# Designing a minibinder for a nuclear transport factor 2 family protein

Our target is a nuclear transport factor 2 family protein from Comamonadaceae.

Target sequence: MSAEAVTQITQLLYRYAEHIDQGQLEQAAAMFAQARIHAGGKQPLDVRELLALWRRLLILYPCGTPRTRHLITNSIINVADDRLSASARSCYTVLQAVDGFALQAIASGCYHDRFSCIDGVWQFAERDYRQLDFVGDLSRHLRTVVKPGAIE

Starting binder: NKEEIIELMEELLEEIIKELKEENDEEEIEEFEKIFMNFFDGMGDMDDPEEIVKEFIRFLLMV

The two are predicted to dock like this:
């Protein structure tokens, strides 16, 4: 029975979303302290590189947040038979609202994650951001962004 | 196109480097150069402009 592992992993997914949406970039990054992060580019990033990029690329508003809401949905979680590793595939949708920018979805895709259990505690081992399915208007979220029309 | 994305990334890197120098954080400059070089290496095998734009957005959009 893997119900306890599924619960812990689900909490990791939700804590990540909460930290990002509250502008708590150091806390979000700390969740990946032992993880590899796959994004654009040939090599995975480590947590230091991820945090450095977030600090320079994410727009934080005067309230201290990016004014986003990450919705994590439809998670499919598989726990290995030895209960020491797991994988998850989750859909995400990022909503944003700022002055002059009505509440709207700005991106949607899937996270592909792997997890390790160490001393009974689950933690991220890999976060794969490479499945980006739908791009809205990212101009209020990311510094130096290409608008959706540039993709067409 | 690929050239336009490369120019945008180079401009972004130059802006970040300038900020790091102004903030006396020069130790991070090599780190950002490594990160951006990783992105440029990833694009090296791409010819499709649509895929290049998606790779650029994936690099920026770690949400």
């Amino acid at each position: 029975m893997s119900a306890e592992a599924v619960t812990q992993i689900t909490q990791l997914l939700y804590r990540y979303a909460e930290h990002i949406d509250q502008g708590q970039l150091e806390q979000a990054a700390a969740m990946f302290a032992q993880a590899r992060i796959h994004a654009g580019g040939k090599q995975p990033l480590d947590v230091r590189e991820l945090l450095a990029l977030w600090r320079r690329l994410l727009i934080l508003y005067p309230c201290g947040t990016p004014r986003t809401r990450h919705l994590i949905t439809n998670s499919i979680i598989n726990v290995a038979d030895d209960r020491l590793s797991a994988s998850a595939r989750s859909c995400y949708t990022v909503l944003q609202a700022v002055d002059g920018f009505a509440l709207q979805a700005i991106a949607s895709g899937c996270y592909h994650d792997r997890f390790s259990c160490i001393d009974g505690v689950w933690q991220f081992a890999e976060r794969d951001y490479r499945q980006l399915d739908f791009v809205g208007d990212l101009s209020r979220h990311l510094r130096t962004v290409v608008k959706p029309g540039a993709i067409e | 196109n690929k050239e336009e994305i490369i120019e945008l990334m180079e401009e972004l890197l130059e802006e970040i480097i300038k900020e790091l120098k102004e903030e006396n954080d020069e130790e991070e400059i090599e780190e950002f150069e490594k990160i951006f070089m990783n992105f440029f290496d990833g694009m090296g095998d791409m010819d499709d402009p649509e895929e290049i734009v998606k790779e650029f957005i994936r690099f920026l959009l770690m949400v």

Every structure here is computed rather than measured, so read each effect on binding as a prediction.

1. Under I35V+F59Q, predicted binding is far worse than for the starting design, our first incumbent. The binder's Ile35, in helix 2, rests against the target's Glu49 and Leu53, and Phe59, in helix 3, grazes Gly40 and Leu53. The variant cannot be placed reliably, so we have no new contacts to inspect. Shrinking one side chain and making the other polar may strip hydrophobic cover from Leu53.

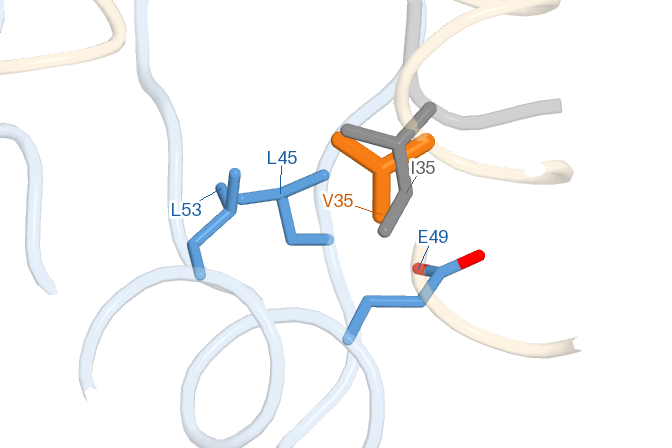
I35V near the target's Leu45, Glu49 and Leu53, with the old side chain gray, the new one orange and target residues blue. Throughout, dashed lines are the polar contacts of just the one model drawn; the text counts only contacts that most of the models share.

2. By the model's reckoning, L12Y+N38L is a far weaker binder than the incumbent. Leu12, in the binder's helix 1, leans on the target's Leu57 and Arg143, while Asn38, in helix 2, hydrogen-bonds to the target backbone at Lys42 and Gln43. No dependable complex emerges. A leucine side chain cannot make hydrogen bonds, which is one possible cause; tyrosine's bulk is another.

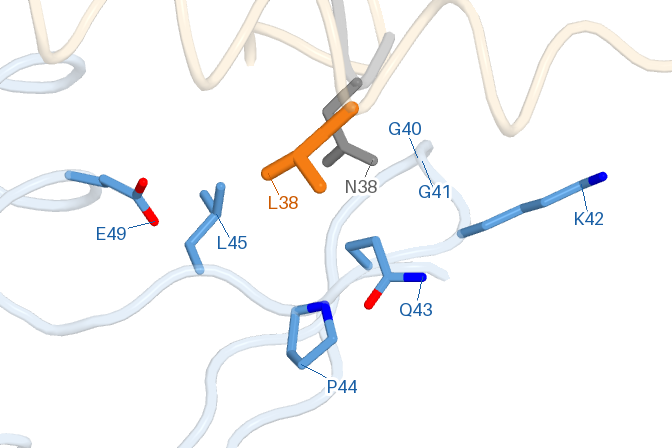
N38L beside the target's Gly41, Lys42 and Gln43.

3. When E31I+R58E is modeled, the complex is about as stable as before, and we keep the incumbent. In binder helix 2, Ile31 gives up a salt bridge to the target's Arg48 but also escapes the like charge of Asp46, perhaps an even trade. In helix 3, Glu58 still touches the target's Arg130, though without the old hydrogen bond to its backbone.

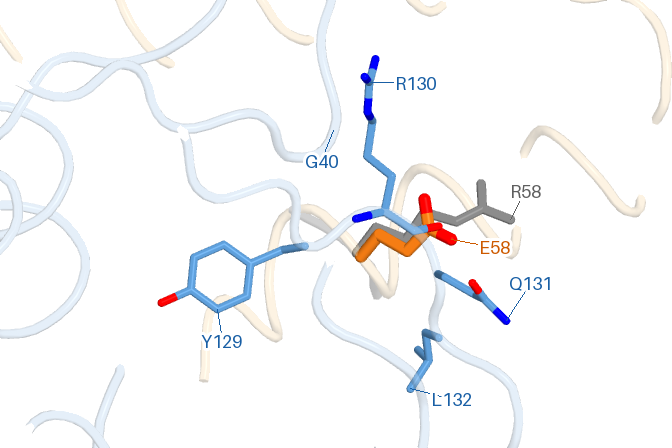
R58E with the target's Tyr129, Arg130 and Leu132.

4. L20E+N38L+F59Y renders the binder far less potent in the prediction, with no trustworthy placement on the target. The binder's Leu20, which lies against the target's Arg56, becomes charged, and Phe59 gains a hydroxyl. Asn38 again loses its amide. That repetition makes us suspect position 38, although the accompanying swaps could also be responsible.

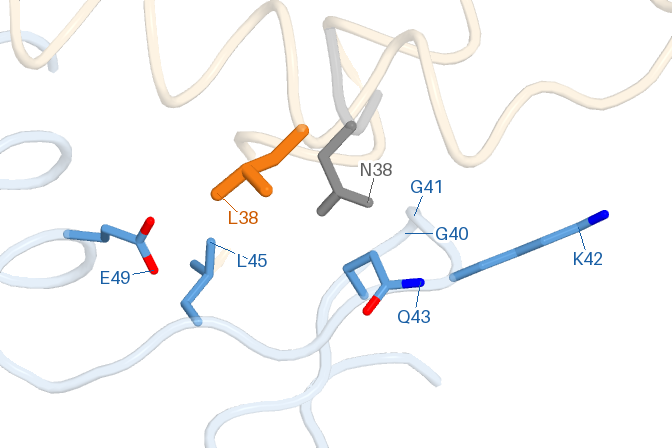
N38L among the target's Gly40, Gly41, Lys42 and Gln43.

5. Under V53K+R58Y, computed binding is better, and this variant becomes the incumbent. Both swaps sit in binder helix 3. Lys53 touches the target's Ile151, as valine did. Tyr58 preserves arginine's contact and backbone hydrogen bond with the target's Arg130 and also reaches Ala39. A neutral ring may suit a spot beside a target arginine, though glutamate here brought no gain in variant 3, so charge alone seems insufficient. We cannot divide the credit between the swaps.

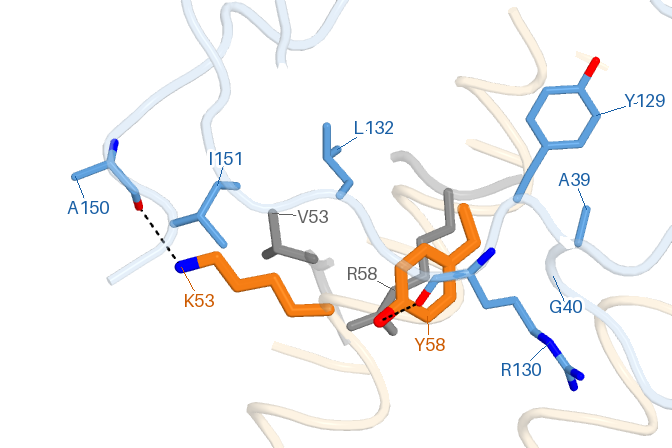
R58Y and V53K with the target's Ala39, Arg130 and Ile151.

6. The model rates E15V+N38S+D41N a far weaker binder than the incumbent and cannot settle on a position for it. Valine removes the salt bridge from the binder's Glu15 to the target's Arg143, and Asn41 removes a negative charge beside the target's Lys42. Serine at binder position 38 is polar, but may be too short to reproduce asparagine's hydrogen bonds.

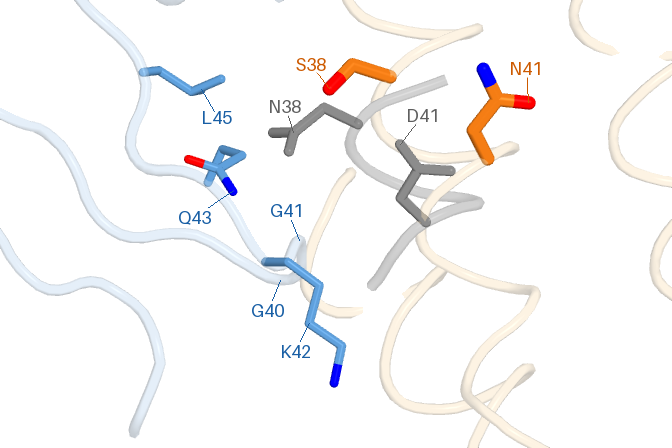
N38S and D41N near the target's Gly41, Lys42 and Gln43.

7. When L12F+I35L+E55N is modeled, the complex is strongly destabilized, leaving its geometry uncertain. The binder's Leu12 and Ile35 stay hydrophobic but change shape, against the target's Leu57 and Leu53 respectively. Glu55, in binder helix 3, had hydrogen-bonded to the backbone of the target's Gly41, and asparagine has less reach. Any of these could matter.

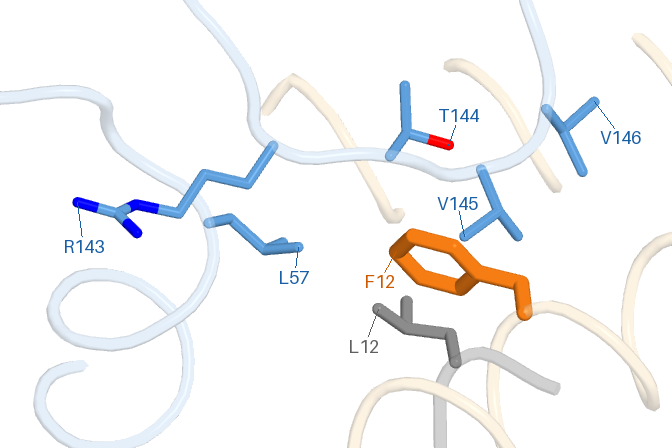
L12F near the target's Leu57, Arg143 and Thr144.

8. M62A+V63Q leaves the binder less potent by prediction. Now we are in its C-terminal tail. Met62 nestles among the target's Ala39, Leu45, Leu50, Leu53 and Tyr129; of those, alanine reaches only Tyr129, though the backbone bond to Trp54 survives. Gln63 retains valine's backbone bonds to the target's Tyr16, His70 and Tyr111, touches Trp54 and Leu58, and adds a hydrogen bond to His141. The vacated hydrophobic pocket looks the likelier cost.

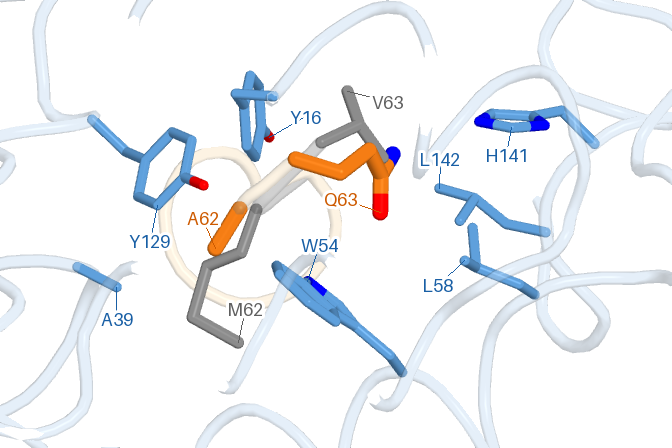
V63Q and M62A with the target's Tyr16, Trp54, Tyr129 and His141.

9. Under L61I+V63Y, expected binding is worse. In the binder's tail, Ile61 keeps the target's Leu132 and Leu138 but loses Leu142. Tyr63 reaches Leu142 and hydrogen-bonds to His141, yet its backbone lets go of the target's Tyr16 and His70. Perhaps the large ring pulls the end of the chain away from these polar anchors.

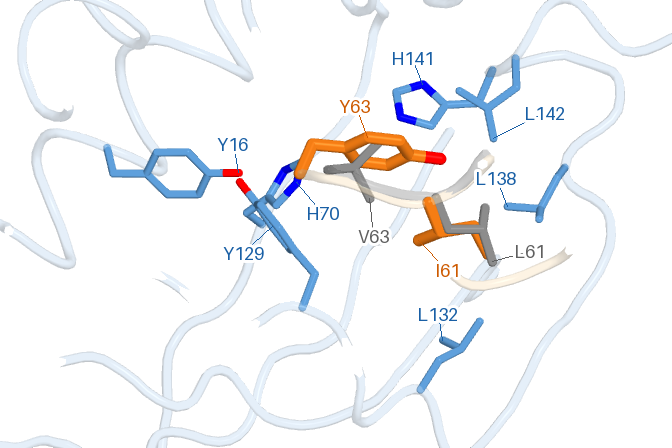
V63Y and L61I with the target's Tyr16, His70, Leu138, His141 and Leu142.

10. As the model sees it, G42W+E55N is a far weaker binder than the incumbent. Trp42, in binder helix 2, spreads over the target's Gly40, Gly41 and Lys42. But Asn55 loses glutamate's hydrogen bond to Gly41, the binder's Asn38 loses its bonds to Lys42, and its Glu31 ends up near the target's acidic Asp46 and Glu49. The added contact apparently cannot pay for disturbing the polar network around this loop.

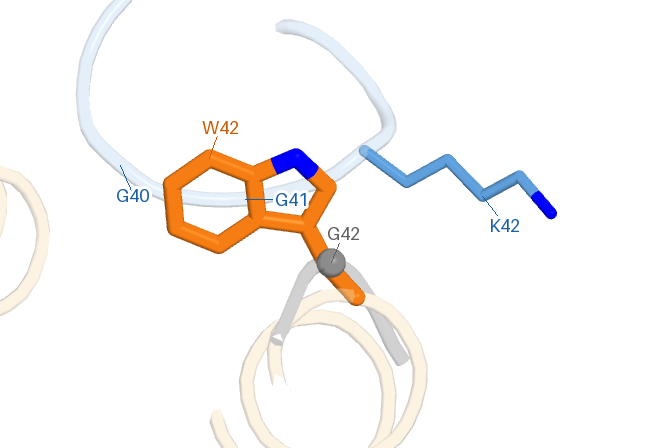
G42W beside the target's Gly40, Gly41 and Lys42.

11. With D25Y+I35Y+Y58W modeled, the complex is greatly destabilized, and no arrangement is convincing. The binder's Asp25, in a loop, only brushes the target's Arg56, whereas Ile35 fits against Leu53 and Tyr58 against Ala39 and Arg130. Every swap adds bulk, so crowding is plausible. Tryptophan also lacks tyrosine's hydroxyl.

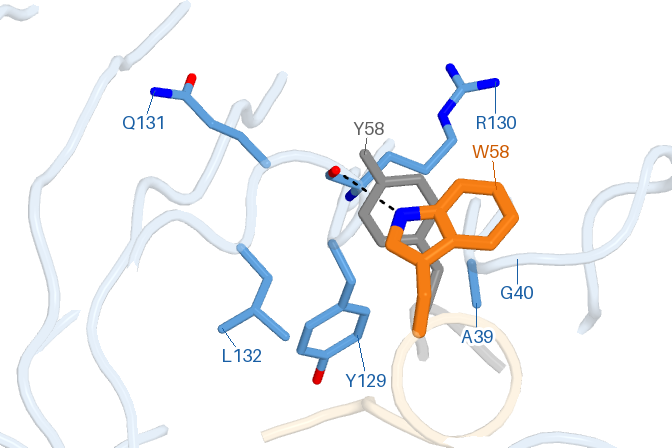
Y58W near the target's Ala39, Arg130 and Leu132.

12. D45E+L61F+V63Q renders the binder more potent in the model, and we carry all three swaps forward. In binder helix 2, Asp45 hardly reached the target's Lys42; the longer Glu45 forms a salt bridge with it. Phe61 keeps the target's Leu132 and Leu138 and trades Leu142 for Tyr92, Val94, Ala107 and His141, suggesting a pocket with room for a ring. Gln63 again hydrogen-bonds to His141 with its backbone anchors intact. No swap is isolated, but the result casts more suspicion on M62A in variant 8.

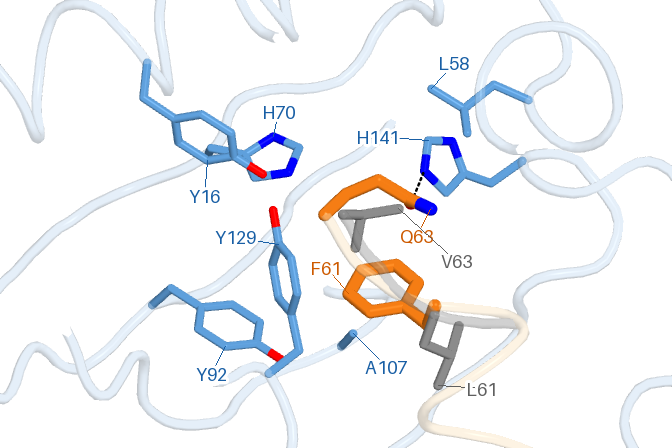
V63Q and L61F with the target's Tyr16, His70, Tyr92, Ala107 and His141.

13. Under N38E+F39N+Y58W, predicted binding is far worse, with no reliable docking. The binder's Phe39 only skims the target's Gly40 and Gly41, but may help hold the binder's own helices together. Glu38, unlike asparagine, has no side-chain hydrogen to donate to the target backbone. Trp58 appears in another poor variant, again with other suspects.

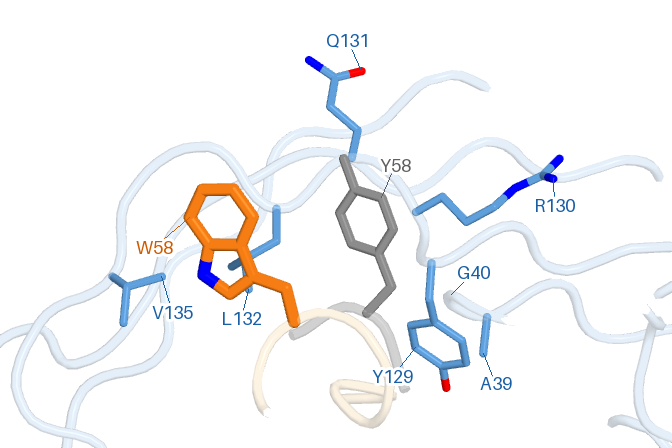
Y58W with the target's Ala39, Arg130, Leu132 and Val135.

14. By the model's reckoning, E11S+I57L is a stronger binder, and it takes over as incumbent. Position 11, in binder helix 1, has no lasting target contact either way. Leu57, in binder helix 3, keeps the target's Ile151 but loses Leu132, while the binder's Lys53 gains a hydrogen bond to Ile151's backbone. These contacts hardly explain the gain; leucine's greater preference for helices may contribute.

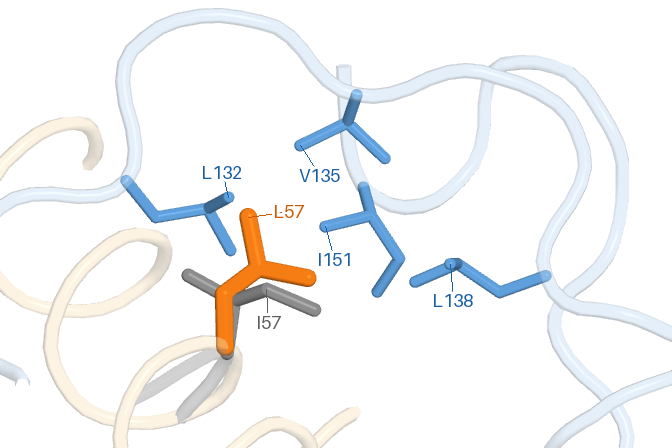
I57L near the target's Leu132, Val135, Leu138 and Ile151.

15. When L8I+K34R+F39L is modeled, the complex is destabilized. Ile8, in binder helix 1, newly touches the target's Val146, and Leu39 settles against Gly40. Binder position 34 makes no steady contact as lysine or arginine. Elsewhere, the binder's Leu12 slips from the target's Arg143 and its Phe59 from Gly40, so these conservative swaps may subtly rearrange the helices.

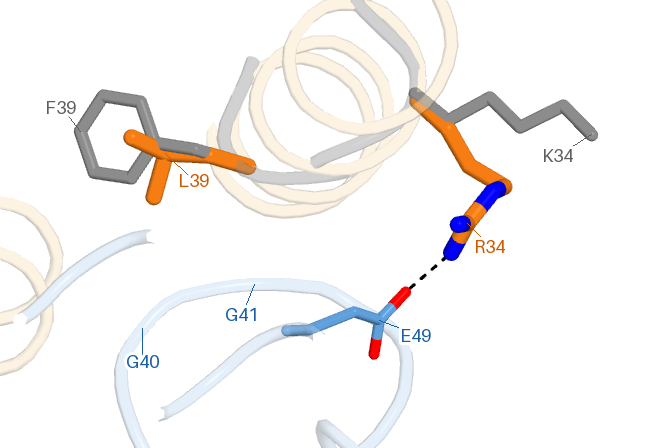
F39L and K34R with the target's Gly40, Gly41 and Glu49.

16. F59M+M62A makes the binder far less potent, the model predicts. The binder's Met59 keeps the target's Leu53 and gains a backbone hydrogen bond with Ala39, but loses Gly40. Ala62 again vacates the hydrophobic pocket and loses the backbone bond to the target's Tyr129. Farther away, the binder's Glu15 and Glu19 both lose their salt bridges to Arg143, suggesting that changes near the tail can unseat helix 1.

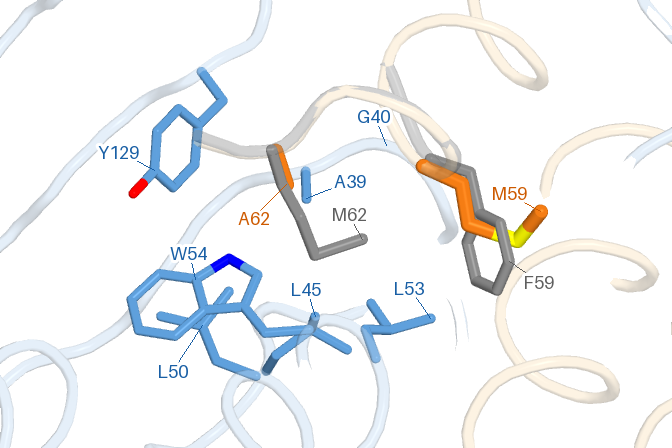
M62A and F59M with the target's Ala39, Leu45, Leu50, Leu53 and Tyr129.

17. Under F39L+M62A, computed binding is worse. The binder's Leu39 again meets the target's Gly40, while Ala62 gives up Ala39, Leu45, Leu50 and Leu53. The binder's Lys53 also loses its hydrogen bond to Ile151. Every variant carrying Ala62 has fallen behind, consistent with that pocket needing a long side chain, but Leu39 was in a weaker variant too and may share the blame.

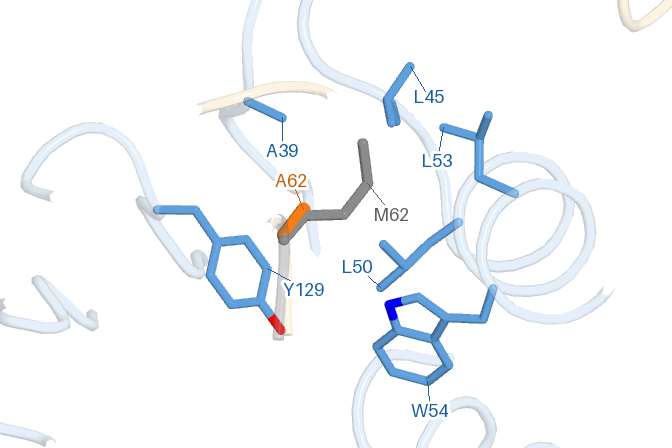
M62A among the target's Leu45, Leu50, Leu53, Trp54 and Tyr129.

18. The model judges F39W+F61L a far weaker binder than the incumbent. Despite its size, the binder's Trp39 only grazes the target's Ala39, Gly40 and Gly41. Leu61 gives up the target's Tyr92, Val94 and His141, and the binder's Glu31 loses its salt bridge to Arg48. This supports a ring at position 61, though tryptophan may do its own damage.

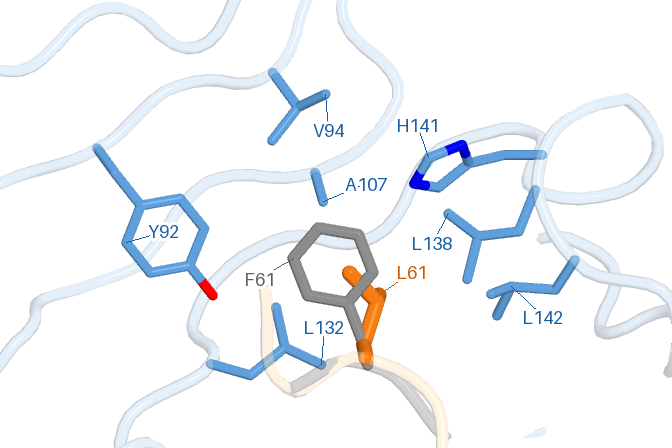
F61L with the target's Tyr92, Val94, Ala107, Leu132 and His141.

The best design overall is therefore variant 14, carrying E11S+D45E+V53K+I57L+R58Y+L61F+V63Q. It is predicted to bind far better than the starting design, with a confidently modeled interface.

Final binder: NKEEIIELMESLLEEIIKELKEENDEEEIEEFEKIFMNFFDGMGEMDDPEEIKKEFLYFLFMQ

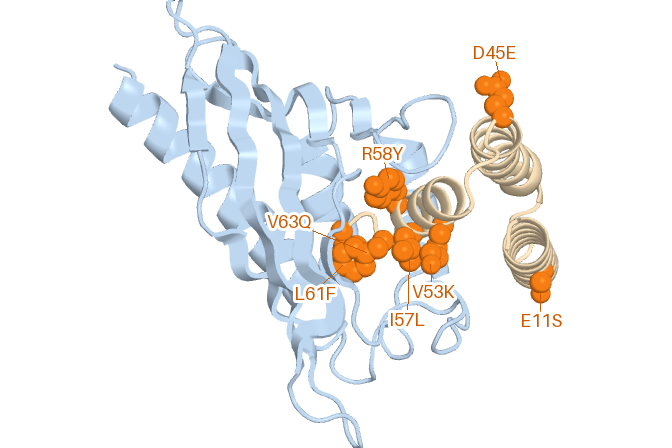
The whole final complex, with the target pale blue, the binder pale orange and side chains that differ from the start as orange spheres.

So what does this target want? Remembering that swaps always came in groups, the predictions favor a snugly fitted tail. That means an aromatic ring at binder position 61 for the target's Tyr92, Val94 and Leu132, and a long hydrophobic methionine at 62 for Leu45, Leu50 and Leu53. Glutamine at 63 reaches the target's His141 while leaving the backbone bonded to Tyr16, His70 and Tyr111.

In the binder's helix 3, they favor tyrosine at 58 beside the target's Arg130, lysine at 53 and leucine at 57 against Ile151, and phenylalanine at 59 by Leu53. Along the target's loop from Gly40 to Gln43, they favor polar partners of suitable length: Asn38 and Glu55 for backbone hydrogen bonds, and Glu45 for Lys42's charge. The binder's Glu15, Glu19 and Glu23 pair with the target's Arg56 and Arg143, while its Leu12, Phe32 and Ile35 cover the nonpolar patch around Leu53 and Leu57.

The predictions argue against shrinking the binder's Phe61 or Met62, replacing its Asn38, Phe39 or Glu55, and putting tryptophan at 42 or 58 or tyrosine at 63. Above all, they disfavor extra bulk that comes at the cost of hydrogen bonds with the target.